# Substitutions in a minibinder against an acyl carrier protein

The target was an acyl carrier protein from Streptosporangiales.

Target sequence: MSPSEENVTAELMTFVRTRFLDGDPGGELEETSPLLEWGVLDSINSAVLLTFLNERWGDDVDLETIAARDFATVRGIAAMICARSAYPRSATSRSSSATS

Starting binder sequence: SKVTIVIENKKKESAEEVLDRALSAIEEILGVPGAKELIKKIIEERYDEKEDKFYSFDIGGYRVSILALFIGDDQIFLIRIN

Predicted structure:
Amino acid sequence: MSPSEENVTAELMTFVRTRFLDGDPGGELEETSPLLEWGVLDSINSAVLLTFLNERWGDDVDLETIAARDFATVRGIAAMICARSAYPRSATSRSSSATS
Amino acid sequence: SKVTIVIENKKKESAEEVLDRALSAIEEILGVPGAKELIKKIIEERYDEKEDKFYSFDIGGYRVSILALFIGDDQIFLIRIN
Repeated sequence: MSPSEENVTAELMTFVRTRFLDGDPGGELEETSPLLEWGVLDSINSAVLLTFLNERWGDDVDLETIAARDFATVRGIAAMICARSAYPRSATSRSSSATS
Repeated sequence: SKVTIVIENKKKESAEEVLDRALSAIEEILGVPGAKELIKKIIEERYDEKEDKFYSFDIGGYRVSILALFIGDDQIFLIRIN
């Protein structure tokens, strides 16, 4: 059930390209592109992005694990998602929670 | 039920009004008198700092989580009620 970082990165690249860059006609977006320096993630776009992440990769994303530095690049966002998804939805170490 | 609220804070009076209305709705959902003022105080103590802050507490049988993020020059609050 864990998404691969490559697949998450590809989905995020498409999302950023289509929702924030008008399709990126110049082909300038890379997974290491500095989104914060580019000004892509203003408050509205950040809210849109966060809503998408929550809907796509789950209710169980722990808000405590989210940091602003993770949003500097698409690669950083994907890594944040995949590090969270490498654990079961419960706080229980390595075993699934009976209540989850 | 689960509710996720994303609130922009651009240091404008309109942003403060949006936050106030969202917290009023949250207090009604929680059914805990005083929850709005408590949450507002937690958020306001971090308003002028350019640091990410996370708070989590149980109120009224719900888990309330608040994350204040600085993305670019804007502060964004994520509030989740589980």

All structures and binding outcomes here are computed predictions, and none was checked by experiment.

## F54Y

F54Y, in the binder's second strand, was expected to leave affinity essentially unchanged. Both rings lay against target L63 and E64, so the added hydroxyl apparently offered little. The starting design remained the running best.

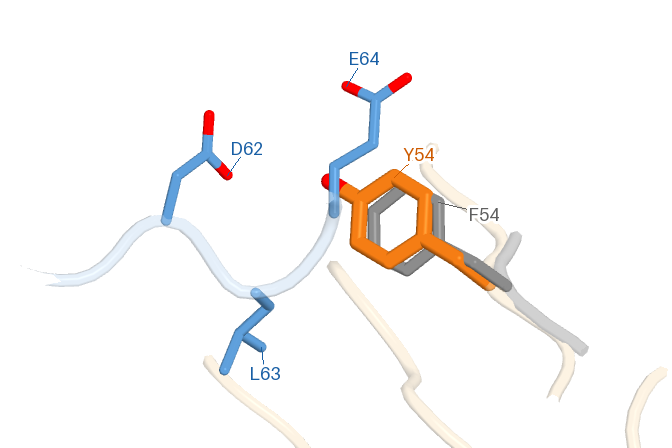
F54Y beside target L63 and E64, with the old side chain gray, the new one orange and target residues blue. These views use one predicted model apiece and draw its polar contacts as dashes; the text counts only contacts that most of the models share.

## I71N/R80M

This mutant was expected to reduce affinity and was dropped. Binder I71 had rested against target L41, S46 and F71, while R80 hydrogen-bonded to target N54 and the V61 backbone. Asparagine is a poor fit for nonpolar surroundings, and methionine cannot donate those bonds. Either could have mattered, but the mutant could not be reliably placed on the target.

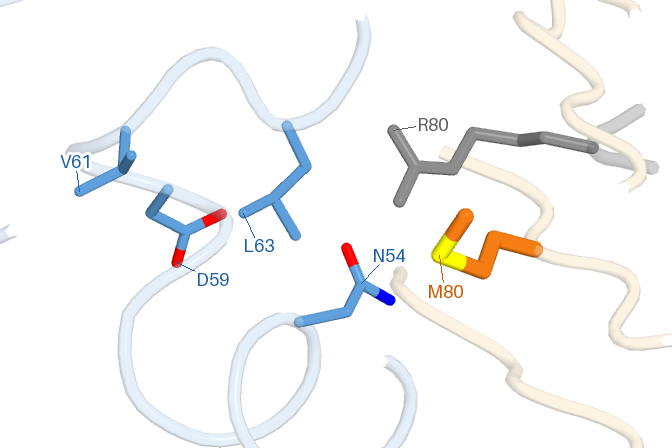
R80M with target N54, D59, V61 and L63.

## S65K/I76V

Together, S65K and I76V were expected to enhance affinity, and both were kept. Binder position 65, in the third strand, only grazed target L63 with either residue. In the fourth strand, I76 had met target S43 and S46, whereas V76 met S43, A47 and L50. Binder L69 also gained target L50 and F71. The smaller valine may have let the sheet settle onto nonpolar surface, although neither substitution was tested alone.

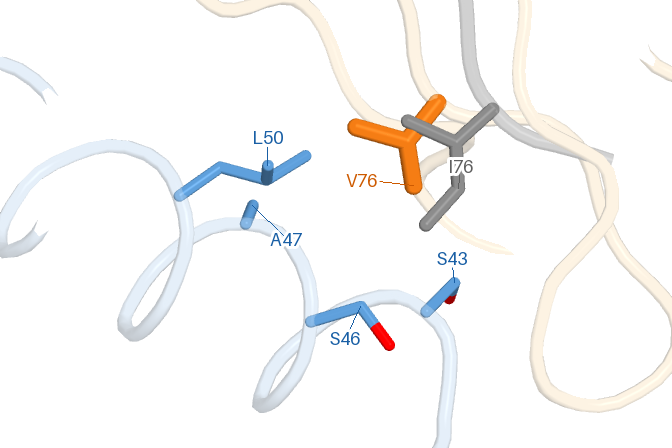
I76V among target S43, S46, A47 and L50.

## G72Q

Placing glutamine at binder loop position 72 was expected to enhance affinity. Glycine had scarcely reached target L41 and D42. Glutamine lay against target L36, G39 and L41 and hydrogen-bonded to the L41 backbone. A long polar side chain plausibly suited this target loop by both covering it and pairing with its exposed main chain. The mutant became the running best.

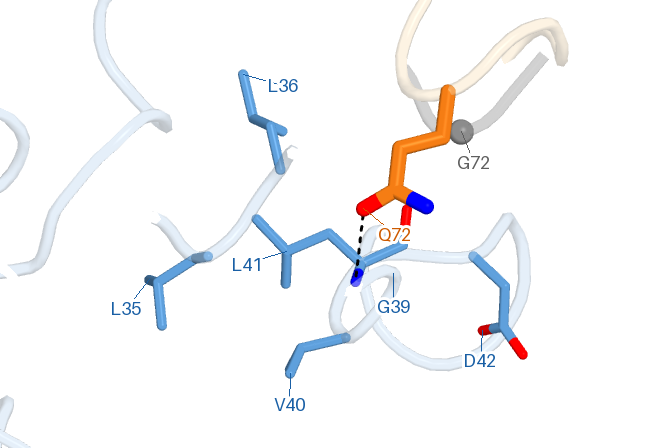
G72Q near target L36, G39, L41 and D42.

## V6A/F54L

A large reduction in affinity was expected from V6A/F54L, which was discarded. Binder A6, in the first strand, still touched target A47, and L54 still met target L63 and E64. However, binder V76 lost target L50, and L78 lost target L63. Shrinking both side chains may have loosened the hydrophobic packing, with their separate effects unknown.

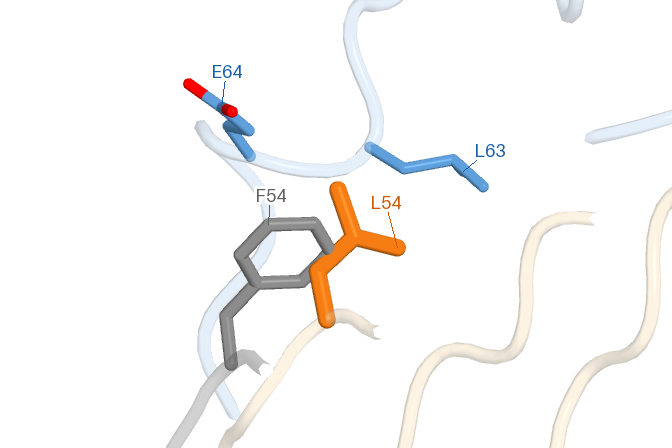
F54L against target L63 and E64.

## E8P/F54I/I71V

The triple mutant was expected to reduce affinity and was set aside. Binder P8 kept glutamate's contacts with target S43 and A47 and added I44, but proline lacks the backbone NH used in strand pairing. I54 gave up target L63 for T65, and V71 exchanged target A68 and F71 for L41. A new salt bridge from binder K65 to target E64 apparently did not compensate.

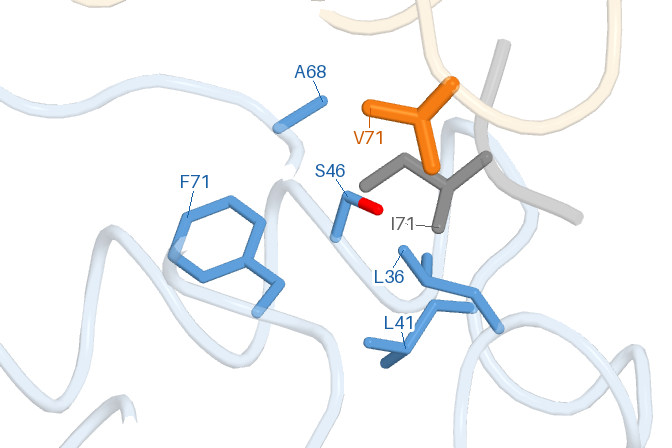
I71V with target L36, L41, S46, A68 and F71.

## L67M

L67M alone was expected to reduce affinity sharply, and leucine was retained. It had sat against target I66 from the binder's third strand, while the mutant had no dependable binding pose. Both residues are hydrophobic, so leucine's compact, branched shape was probably important here.

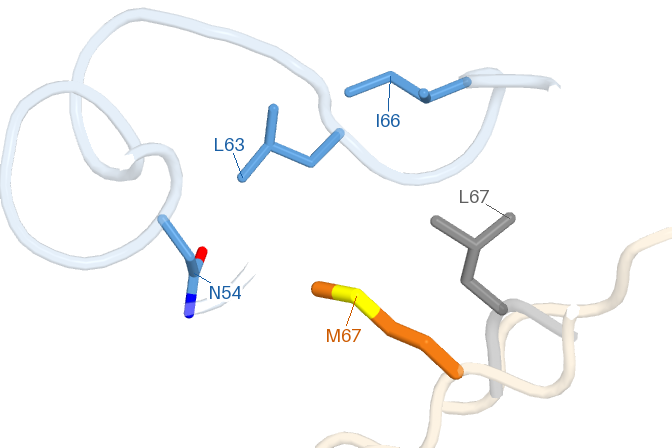
L67M near target N54, L63 and I66.

## E8N/L78M

Enhanced affinity was expected for E8N/L78M, the next running best. Binder N8 touched target I44 and A47, where glutamate had touched S43 and A47. In the fourth strand, M78 preserved leucine's contacts with target L50 and L63 and extended to N54. Methionine's reach may have helped, as may removing a negative charge near target D42, but the contributions were not separated.

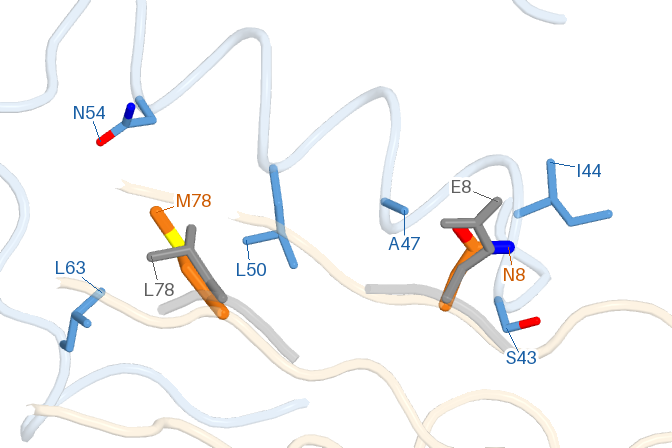
E8N and L78M with target S43, I44, A47, L50, N54 and L63.

## V32I

V32I was expected to reduce affinity and was not kept. Neither residue in this binder loop made lasting contact with the target. Binder N8 shifted from target A47 toward S43, and T4 gained a hydrogen bond to target N54, but these changes did not explain the decline.

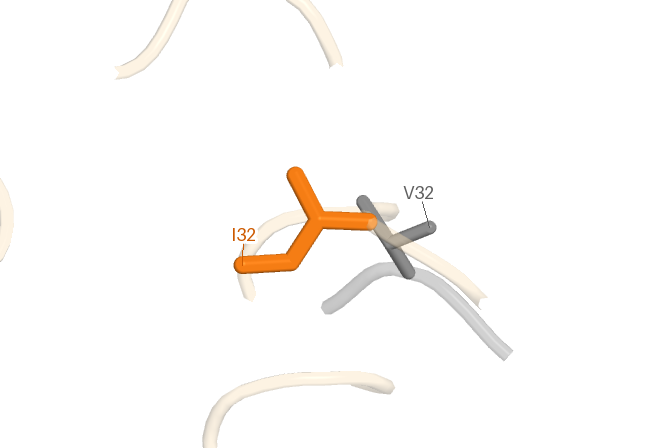
V32I, with the old binder laid onto the new pose and no target residue close enough to draw.

## K2R/F54Y

This pair was expected to reduce affinity greatly and was rejected. Binder K2, in the N-terminal loop, had only brushed target D59, whereas R2 formed a salt bridge with it. Y54 retained phenylalanine's contacts with target L63 and E64. Nothing in these contacts accounted for the loss, a reminder that a new salt bridge need not improve a design.

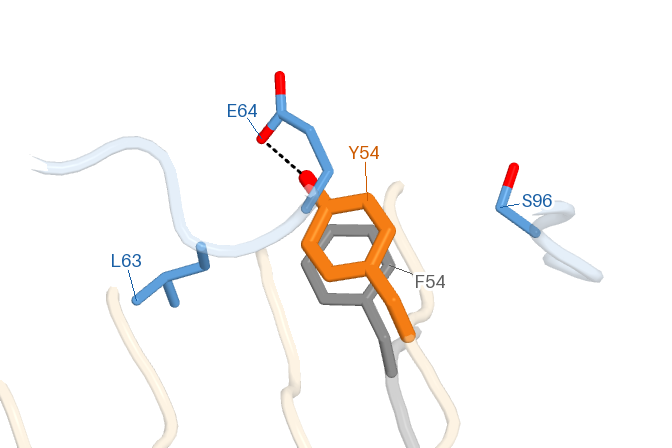
F54Y near target L63, E64 and S96, with the old binder laid onto the new pose.

## I5V/R46E/V64I

Reduced affinity was expected for I5V/R46E/V64I, leaving the running best unchanged. None of these binder positions engaged the target steadily, yet the pose shifted. Binder N8 and N9 gained hydrogen bonds to target S43, while I71, Q72 and V76 lost contact with target S46, D42 and S43, respectively. Altered packing or charge within the binder may have moved its binding face.

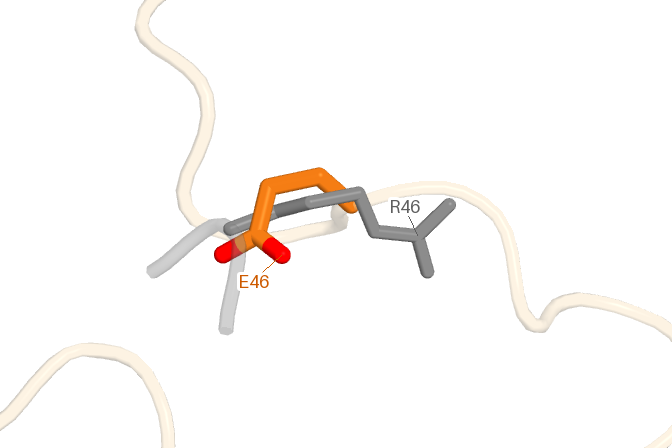
R46E, with no target residue close enough to draw.

## Q72L/V76I

Q72L/V76I was expected to reduce affinity substantially and was abandoned. In the running best, binder Q72 hydrogen-bonded to the target L36 backbone and touched D42. Leucine, unable to form that bond, barely reached the loop. I76 traded target A47 for S46, and the pose moved. The result was consistent with the earlier gains, though it isolated neither position.

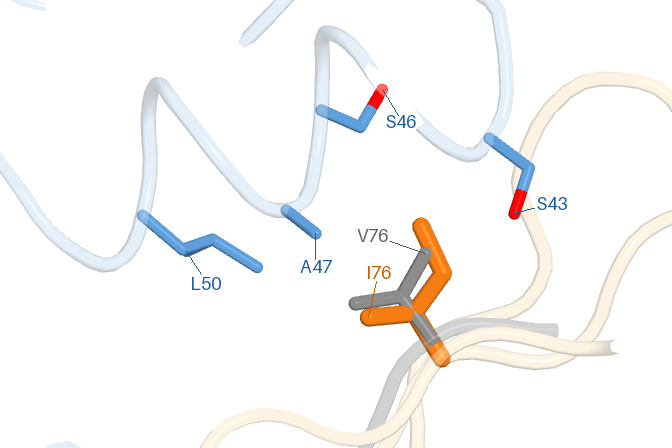
V76I among target S43, S46, A47 and L50.

## K2R/L38R/F54Y

These substitutions were expected to reduce affinity and were not carried forward. Binder R2 made no steady target contact this time, nor did position 38 in the second helix, before or after. Y54 stayed against target L63 and E64. The loss was milder than with K2R/F54Y alone, for reasons the contacts left unclear.

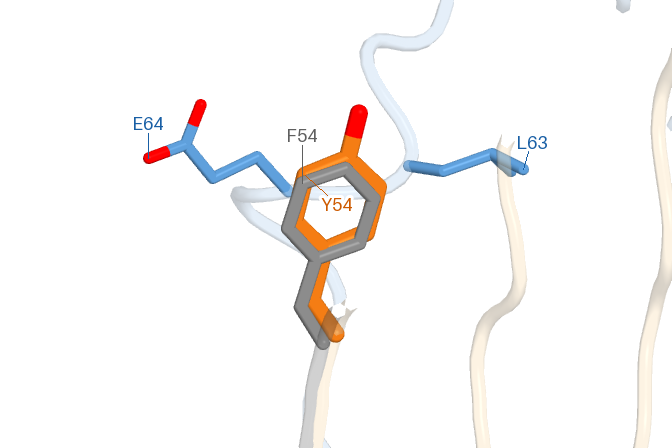
F54Y beside target L63 and E64.

## K2R/E49P/F54Y

K2R/E49P/F54Y was expected to enhance affinity and replaced the running best. Binder R2 paired with target D59, and Y54 met target L63 and E64. Binder N8 and the N9 backbone gained hydrogen bonds to target S43, although Q72 lost its bond to the target L36 backbone.

Only E49P distinguished this mutant from K2R/F54Y, so proline made the difference in this background. Because binder position 49 had no steady target contact, it presumably acted indirectly, perhaps by stiffening its loop.

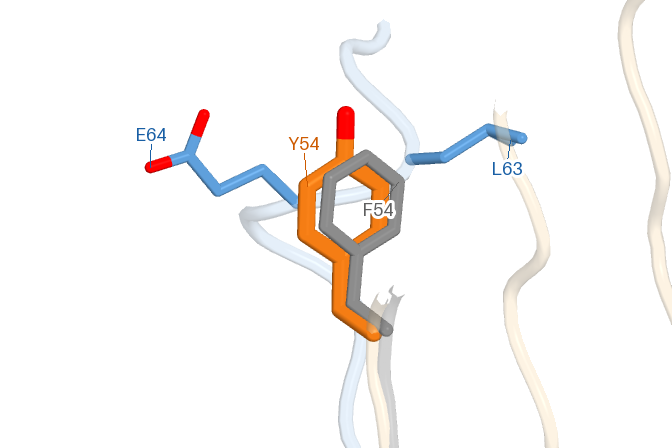
F54Y alongside target L63 and E64.

## D20S/Q75L

D20S/Q75L was expected to reduce affinity, and both were dropped. These positions, in the binder's first helix and fourth strand, had no lasting target contacts. Elsewhere, binder D52 lost target A67, and R80 lost a hydrogen bond to the target G58 backbone, suggesting an indirect disturbance.

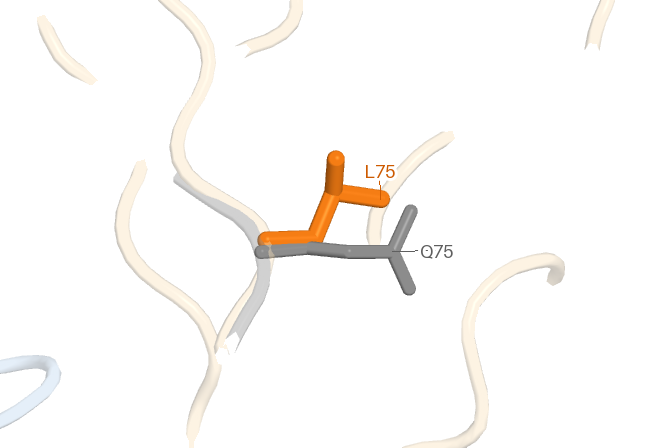
Q75L, with no target residue near enough to show.

## D58T/F70V

Little change in affinity was expected from D58T/F70V, so the running best stood. Binder position 58, in the second strand, had no steady target contact, and position 70, in the third, only skimmed target A68 with either residue. Binder L69 and I71 gained contacts while N8 and D52 lost some, perhaps cancelling out.

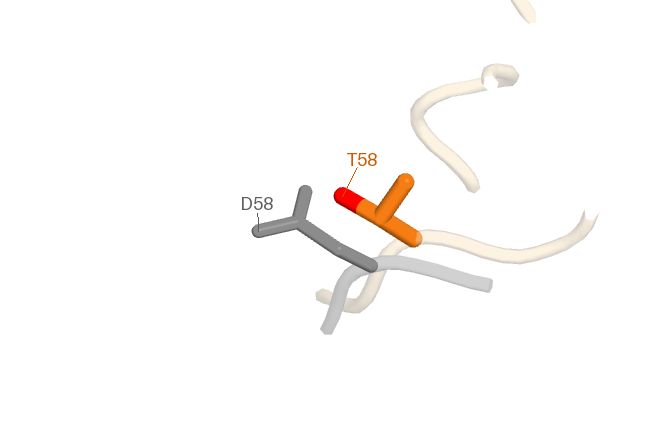
D58T, with no target residue within drawing range.

## The final design

The best design overall carried K2R/E8N/E49P/F54Y/S65K/G72Q/I76V/L78M. It had a confidently modelled interface and was expected to enhance affinity greatly over the start.

Final binder sequence: SRVTIVINNKKKESAEEVLDRALSAIEEILGVPGAKELIKKIIEERYDPKEDKYYSFDIGGYRVKILALFIQDDQVFMIRIN

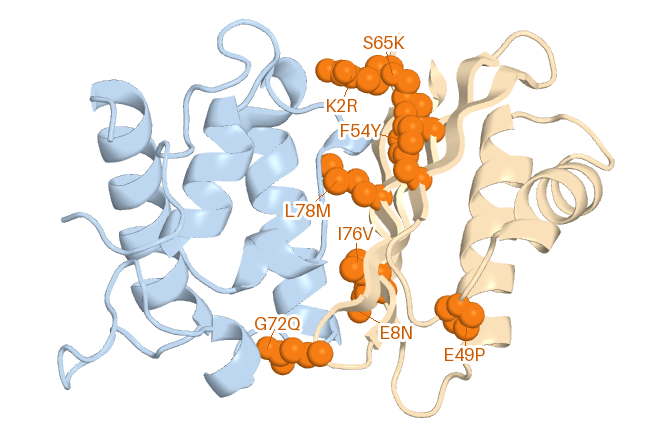
The final complex, with the target pale blue, the binder pale orange and side chains that differ from the start as orange spheres.

## What the predictions favored

The predictions favored a hydrophobic binder sheet covering target A47, L50, L63, I66, A67 and F71. Binder V6, L67, L69, I71, V76 and M78 supplied this surface, with an aromatic ring at 54 against target L63 and E64. Leucine at 67 had the most direct support, while the other preferences rested on combined substitutions or unchanged contacts.

Around that core, they favored polar side chains. Binder Q72 bonded to the backbone of the target loop at G39 and L41, N8 and D74 engaged target S43, D52 bonded to the target A68 backbone, and R80 to target N54 and the G58 and V61 backbones. R2, facing target D59, belonged to an improved mutant only alongside P49.

Substitutions to avoid were L67M, V32I and combinations that shrank binder positions 6 and 54, made 71 smaller or polar, or removed hydrogen-bonding side chains at 72 or 80. Positions away from the target also needed care, since they too changed the predicted affinity.